Researcher: Which surface of the target does this binder cover?

Modeller: A mostly helical one. Greasy side chains and several aromatic rings form its middle, with lysines and other polar residues around the edge. The target is an antitoxin SocA-like Panacea domain-containing protein from Phytoplasma, and the sequence may be only one domain of it. The binder is a three-helix miniprotein. Every structure and outcome here is a model's computed opinion of the interface, not a laboratory measurement.

Researcher: These are the two chains we start from.
Target: MTNKFNQIIKNIKKIEKQLKILKKHVKIYNIRNREGIKMNQNIKNNNEKVNVFDVVNYLLKHFDTDKYKITNMKINKLLYYIQGHYIAKCNKPLFLEPIEAWMFGPVISHIYGEFFNFVNNPIPNNYICEGKTGNEINQETQEFIKKTLNNYINLSSYDLSVKTHNEKPWKNAYNPRKKWKNNIITHHSLKEFFAKEQKEENKHESK
Starting design: MPFTKKEMDRFAKVLLPAFQKAVETGDTSEFVEVAREVFDLEEGEVEDLLYLFIQFIQQYGDFKRDE

Researcher: Rank F3L against the starting design: which binds the target more strongly? Phe3 sits in the binder's leading loop, against the target's Phe104, and its backbone hydrogen-bonds to the target's Tyr158.

Modeller: The reference is predicted to bind more strongly, so Phe3 stays. Leu3 keeps both contacts, but the binder's Asp40 and Glu42 lose their salt bridges with the target's Arg177. Leucine also lacks the aromatic ring that phenylalanine offers Phe104, which may matter.

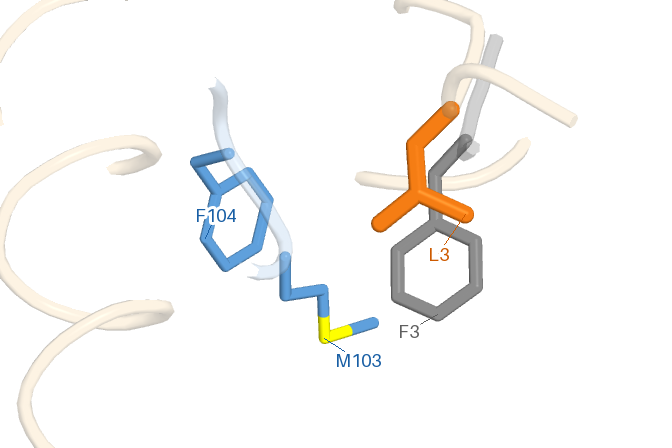
F3L in close-up, with the old side chain in gray, the new one in orange and the target's Met103 and Phe104 in blue. These views use one predicted model apiece and draw its polar contacts as dashes; the text follows the consensus of the predictions, so the two can differ.

Researcher: Does the G61N variant lose affinity for the target? Gly61 lies in the binder's third helix, only lightly in contact with the target's Phe5 and Asn120.

Modeller: Yes, a large loss of affinity is predicted, and the glycine stays. The model no longer settles on a reliable placement for the binder, so there are no new contacts to read. A likely reason is size: asparagine adds a side chain where glycine has none, close to the target.

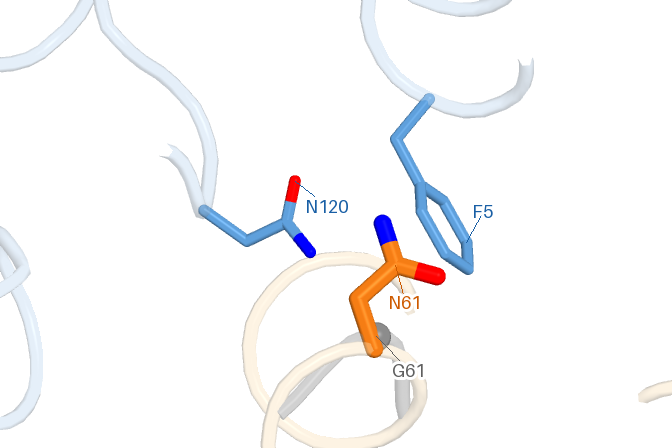
G61N laid onto the earlier design's pose, with the target's Phe5 and Asn120.

Researcher: After Q55E, how well does this binder bind? Gln55, in the third helix, lies against the target's Trp102, Phe104 and Tyr112.

Modeller: Probably much less well than before, by the model's estimate, so Gln55 stays. Again the interface is not confidently placed. Glutamate is close to glutamine in size but carries a negative charge, which probably sits poorly among three aromatic residues.

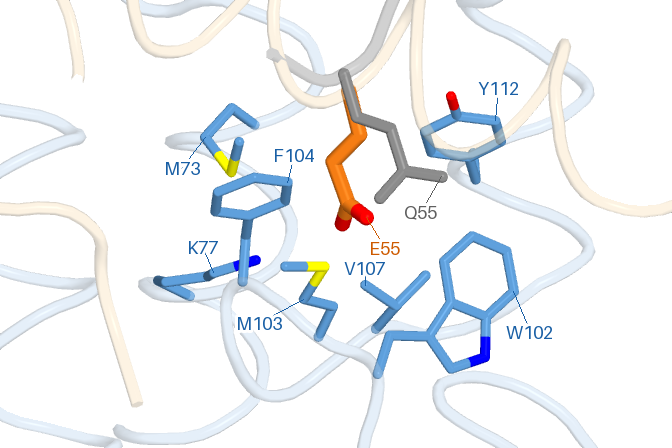
Q55E in close-up, with the target's Met73, Lys77, Trp102, Met103, Phe104, Val107 and Tyr112.

Researcher: Before I put Q59M on the order sheet, tell me: does it hurt binding to the target? Gln59, one helical turn further on, touches Phe104 and hydrogen-bonds to the target's Ser157 and Ser161.

Modeller: No, it is predicted to help, and by a large margin. Q59M is carried forward. Met59 gives up the hydrogen bonds and instead lies against Met73, Phe104, Ser157 and Tyr158. The binder's Met1 also reaches Phe104 and Tyr158, and its backbone bonds with that of Ser161. The likely gain is greasy contact, since methionine is long and nonpolar.

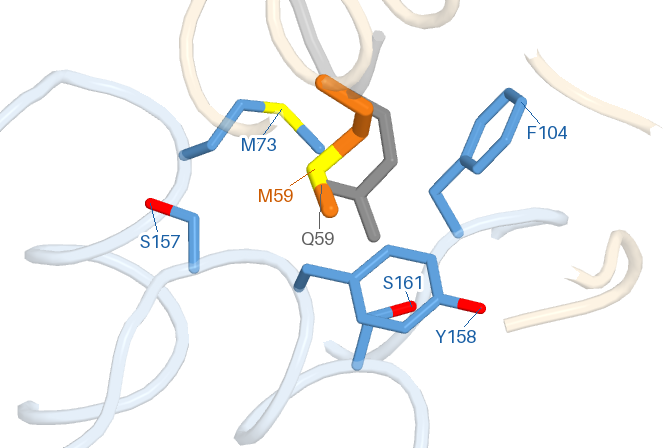
Q59M in close-up, with the target's Met73, Phe104, Ser157, Tyr158 and Ser161.

Researcher: With Met59 in place, rank Q55L against the best design so far: which binds more strongly? Gln55 still touches Trp102, Phe104 and Tyr112.

Modeller: Neither; the two look equivalent in the predictions, and Gln55 stays. Leu55 meets the same three residues. Met1 loses backbone hydrogen bonds to Ser161 and His165, while the binder's Pro2 gains contact with His165. Leucine is uncharged, like glutamine, which may be why the site accepts it.

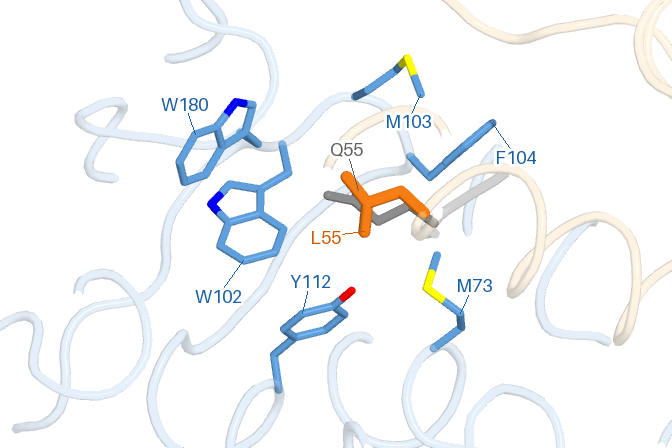
Q55L in close-up, with the target's Met73, Trp102, Met103, Phe104, Tyr112 and Trp180.

Researcher: Does the Y51I variant lose affinity for the target? Tyr51, in the third helix, now rests on the target's Ile28 and Tyr29, and its side chain hydrogen-bonds to the backbone of Tyr29.

Modeller: No, it is predicted to gain affinity, and Y51I joins Q59M in the best design so far. Ile51 turns up against Leu22 and Trp180 instead. Elsewhere the binder's Asp48 loses its packing against Trp180, and Leu50 its contact with Ile12. The contact list is shorter, so it doesn't fully explain the gain; a compact, greasy side chain may simply suit Leu22 and Trp180.

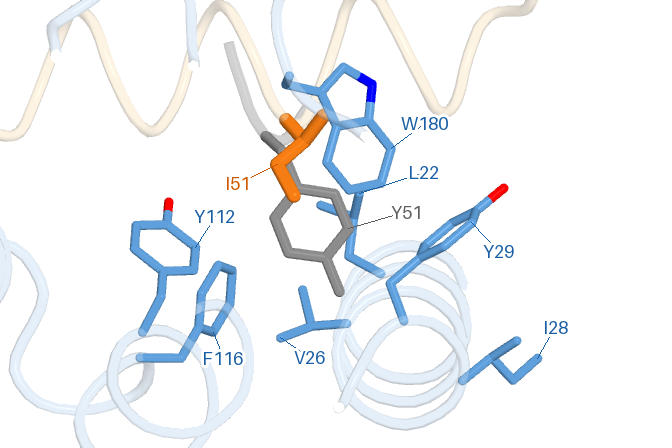
Y51I in close-up, with the target's Leu22, Val26, Ile28, Tyr29, Tyr112, Phe116 and Trp180.

Researcher: After F56L, how well does this binder bind? Phe56, also in the third helix, sits against Phe104.

Modeller: Probably much less well than before, on the model's reading, so Phe56 stays. Leu56 still touches Phe104, but the whole binder moves in the prediction and Met1 loses its contacts with Ser161. Leucine is smaller and has no ring, so it probably fills this spot less well.

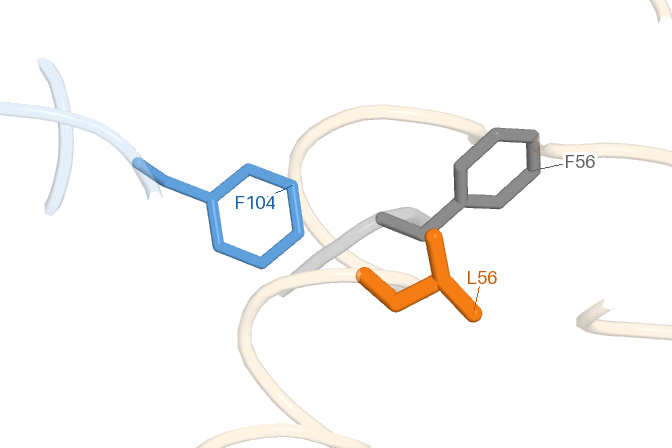
F56L in close-up, with the target's Phe104.

Researcher: Before I put P2T on the order sheet, tell me: does it hurt binding? Pro2, in the leading loop, lies against Met103 and Phe104.

Modeller: Yes, binding is predicted to suffer, and Pro2 stays. Thr2 swaps those contacts for a hydrogen bond to His165. Met1 loses Phe104, Tyr158 and its backbone bond with Ser161, though Asp48 regains contact with Trp180. Threonine is more polar than proline, so it is probably a weaker match for Met103 and Phe104.

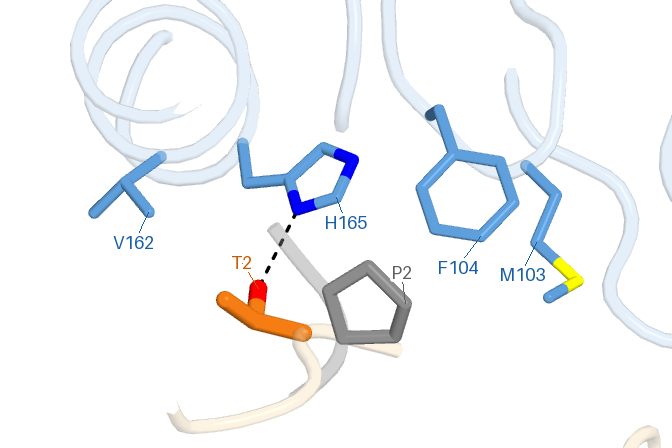
P2T in close-up, with the target's Met103, Phe104, Val162 and His165.

Researcher: Rank I57Q against the best design so far: which binds the target more strongly? Ile57, in the third helix, touches the target's Phe5.

Modeller: The reference is predicted to bind more strongly, and Ile57 stays. Gln57 contacts Ile8 rather than Phe5. Asp48 loses a salt bridge with the target's Lys181, and the binder's Leu52 loses Trp180. A polar side chain is probably a poor partner for greasy Phe5 and Ile8.

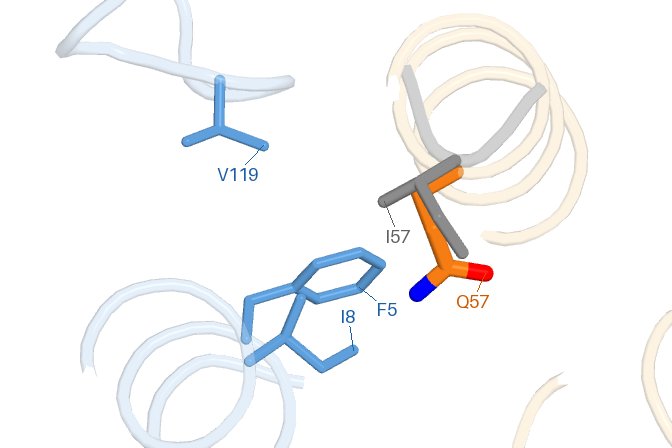
I57Q in close-up, with the target's Phe5, Ile8 and Val119.

Researcher: Does the F3T variant lose affinity for the target? Phe3 now touches Met103 as well as Phe104, and keeps its backbone bond to Tyr158.

Modeller: Yes, a large loss is predicted, and Phe3 stays. Thr3 keeps only the backbone bond. Met1 gains Met103 but loses Tyr158 and its backbone bonds to Ser161. Threonine is small and partly polar, probably too little to cover Met103 and Phe104.

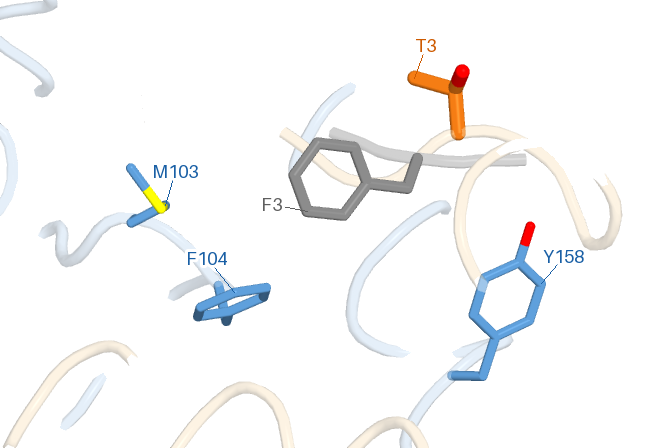
F3T in close-up, with the target's Met103, Phe104 and Tyr158.

Researcher: After F3I, how well does this binder bind? The starting contacts are the same: Met103, Phe104 and the backbone bond to Tyr158.

Modeller: Probably much less well than before, the predictions say, so Phe3 stays again. Ile3 keeps Phe104 and the backbone bond but loses Met103, and Met1 lets go of Phe104, Tyr158 and Ser161. Isoleucine is greasy, so greasiness alone seems not to be enough; the missing ring is a plausible reason.

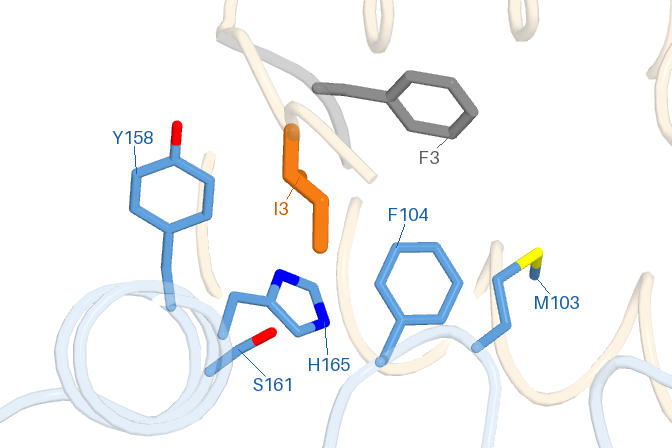
F3I in close-up, with the target's Met103, Phe104, Tyr158, Ser161 and His165.

Researcher: Before I put E47K on the order sheet, tell me: does it hurt binding? Glu47, at the start of the third helix, lies against the target's Ile21.

Modeller: No, it's predicted to be essentially neutral, and Glu47 stays. Lys47 has only faint contact with Leu22 and His25. The swap reverses the charge, yet little seems to depend on this side chain here, probably because it had only one contact to lose.

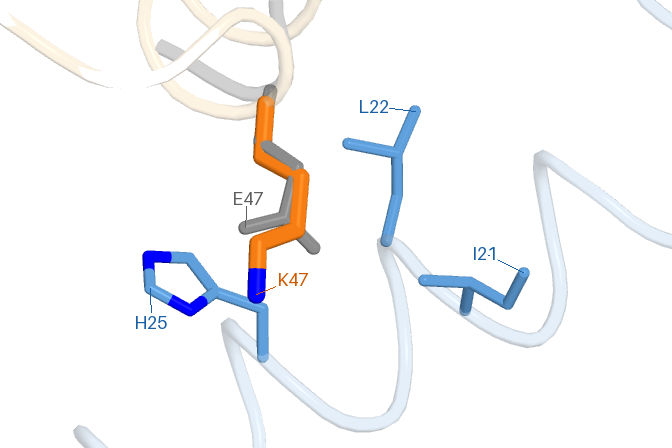
E47K in close-up, with the target's Ile21, Leu22 and His25.

Researcher: Rank I57W against the best design so far: which binds the target more strongly? Ile57 is still the residue touching Phe5.

Modeller: The reference is predicted to bind more strongly, so Ile57 stays. Trp57 reaches Ile12 and Ile15 instead, and the binder settles in a different position. Phe3 loses Met103, and Asp48 its hydrogen bond to Trp180. Tryptophan is greasy but much larger than isoleucine, so bulk is the likely problem.

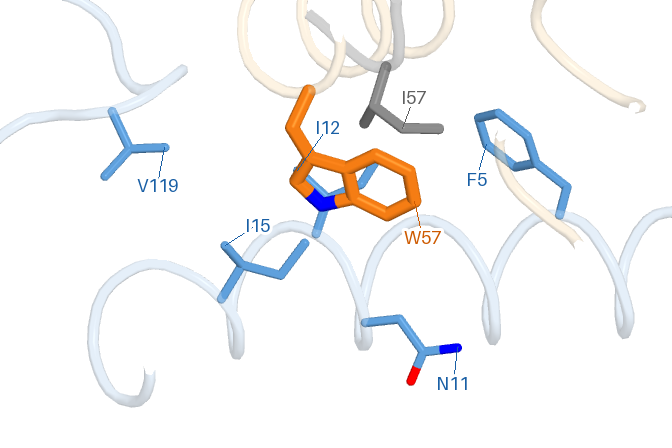
I57W in close-up, with the target's Phe5, Asn11, Ile12, Ile15 and Val119.

Researcher: Does the variant carrying both L41D and I57V lose affinity? Leu41, in the loop before the third helix, lies against the target's Lys179; Ile57 touches Phe5.

Modeller: No, it is predicted to gain affinity, and both swaps are carried forward. Asp41 still lies against Lys179, while Val57 meets Phe5, Ile8 and Ile12. Glu47 now hydrogen-bonds to the backbone of Lys20, and the binder's Gln20 to Asn11. Asp48 loses its salt bridge with Lys181. An acid beside a lysine and a small greasy residue among greasy ones both make sense, but the swaps came together, so the gain can't be assigned to either.

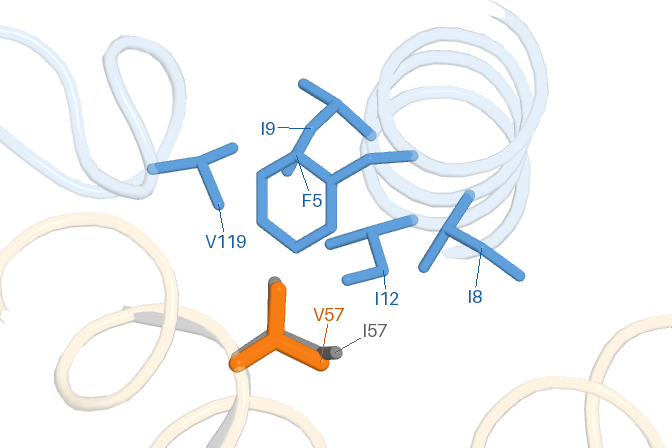
I57V in close-up, with the target's Phe5, Ile8, Ile9, Ile12 and Val119.

Researcher: After Q55L, tried again in this newer background, how well does this binder bind? Gln55 touches Trp102, Phe104 and Tyr112, as before.

Modeller: Probably about as well as before, by prediction, so Gln55 stays. Leu55 keeps all three contacts. Leu52 loses Met103 and Met1 a backbone bond to Ser161, while the binder's Asp62 gains contact with Thr71. With the aromatic contacts unchanged, a level result is unsurprising.

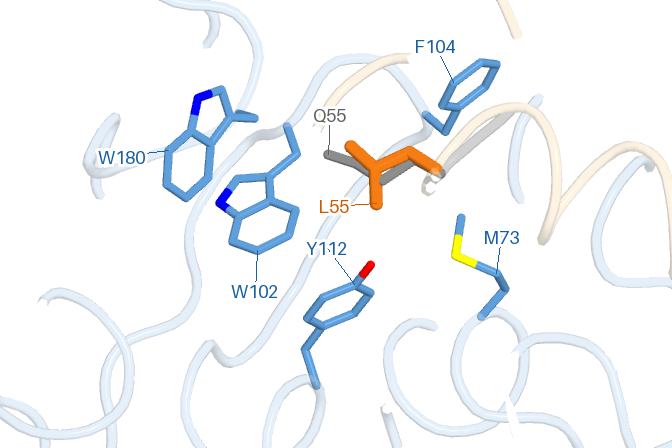
Q55L in close-up, with the target's Met73, Trp102, Phe104, Tyr112 and Trp180.

Researcher: So where does that leave the design?

Modeller: The best overall carries Q59M, Y51I, L41D and I57V, and is predicted to bind far more strongly than the start.
Final design: MPFTKKEMDRFAKVLLPAFQKAVETGDTSEFVEVAREVFDDEEGEVEDLLILFIQFVQMYGDFKRDE

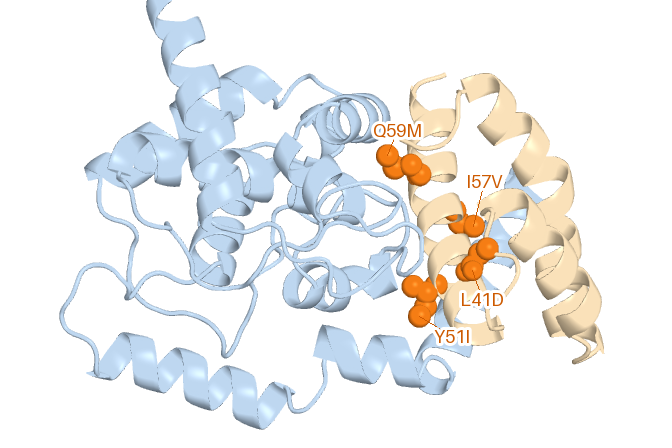
The whole final complex, with the target in pale blue, the binder in pale orange and the side chains that differ from the start as orange spheres.

Researcher: What does this target want from a binder?

Modeller: The predictions favor a greasy, well-fitted third helix plus a leading loop that closes over Phe104. At position 3 they favor phenylalanine: leucine, isoleucine and threonine all rank lower. Position 56 also favors phenylalanine over leucine, and proline beats threonine at position 2. Methionine suits position 59, beside Met73 and Tyr158.

Position 57, facing Phe5, Ile8 and Ile12, wants a modest greasy side chain. Glutamine and tryptophan both rank below isoleucine; valine looks acceptable, though it was only tried alongside L41D. Isoleucine is favored over tyrosine at position 51, near Leu22 and Trp180. Position 55 takes glutamine or leucine equally, but not glutamate.

Polar side chains belong at the edge. In the final model, Asp48 bonds with Trp180, Asp62 with Ser157, Arg65 with the backbone of Asn120, and Asp66 with Lys69; none of these four was varied. Position 47 tolerated a charge reversal in one background. Avoid charge among the aromatic residues, bulk at position 57, and asparagine in place of Gly61.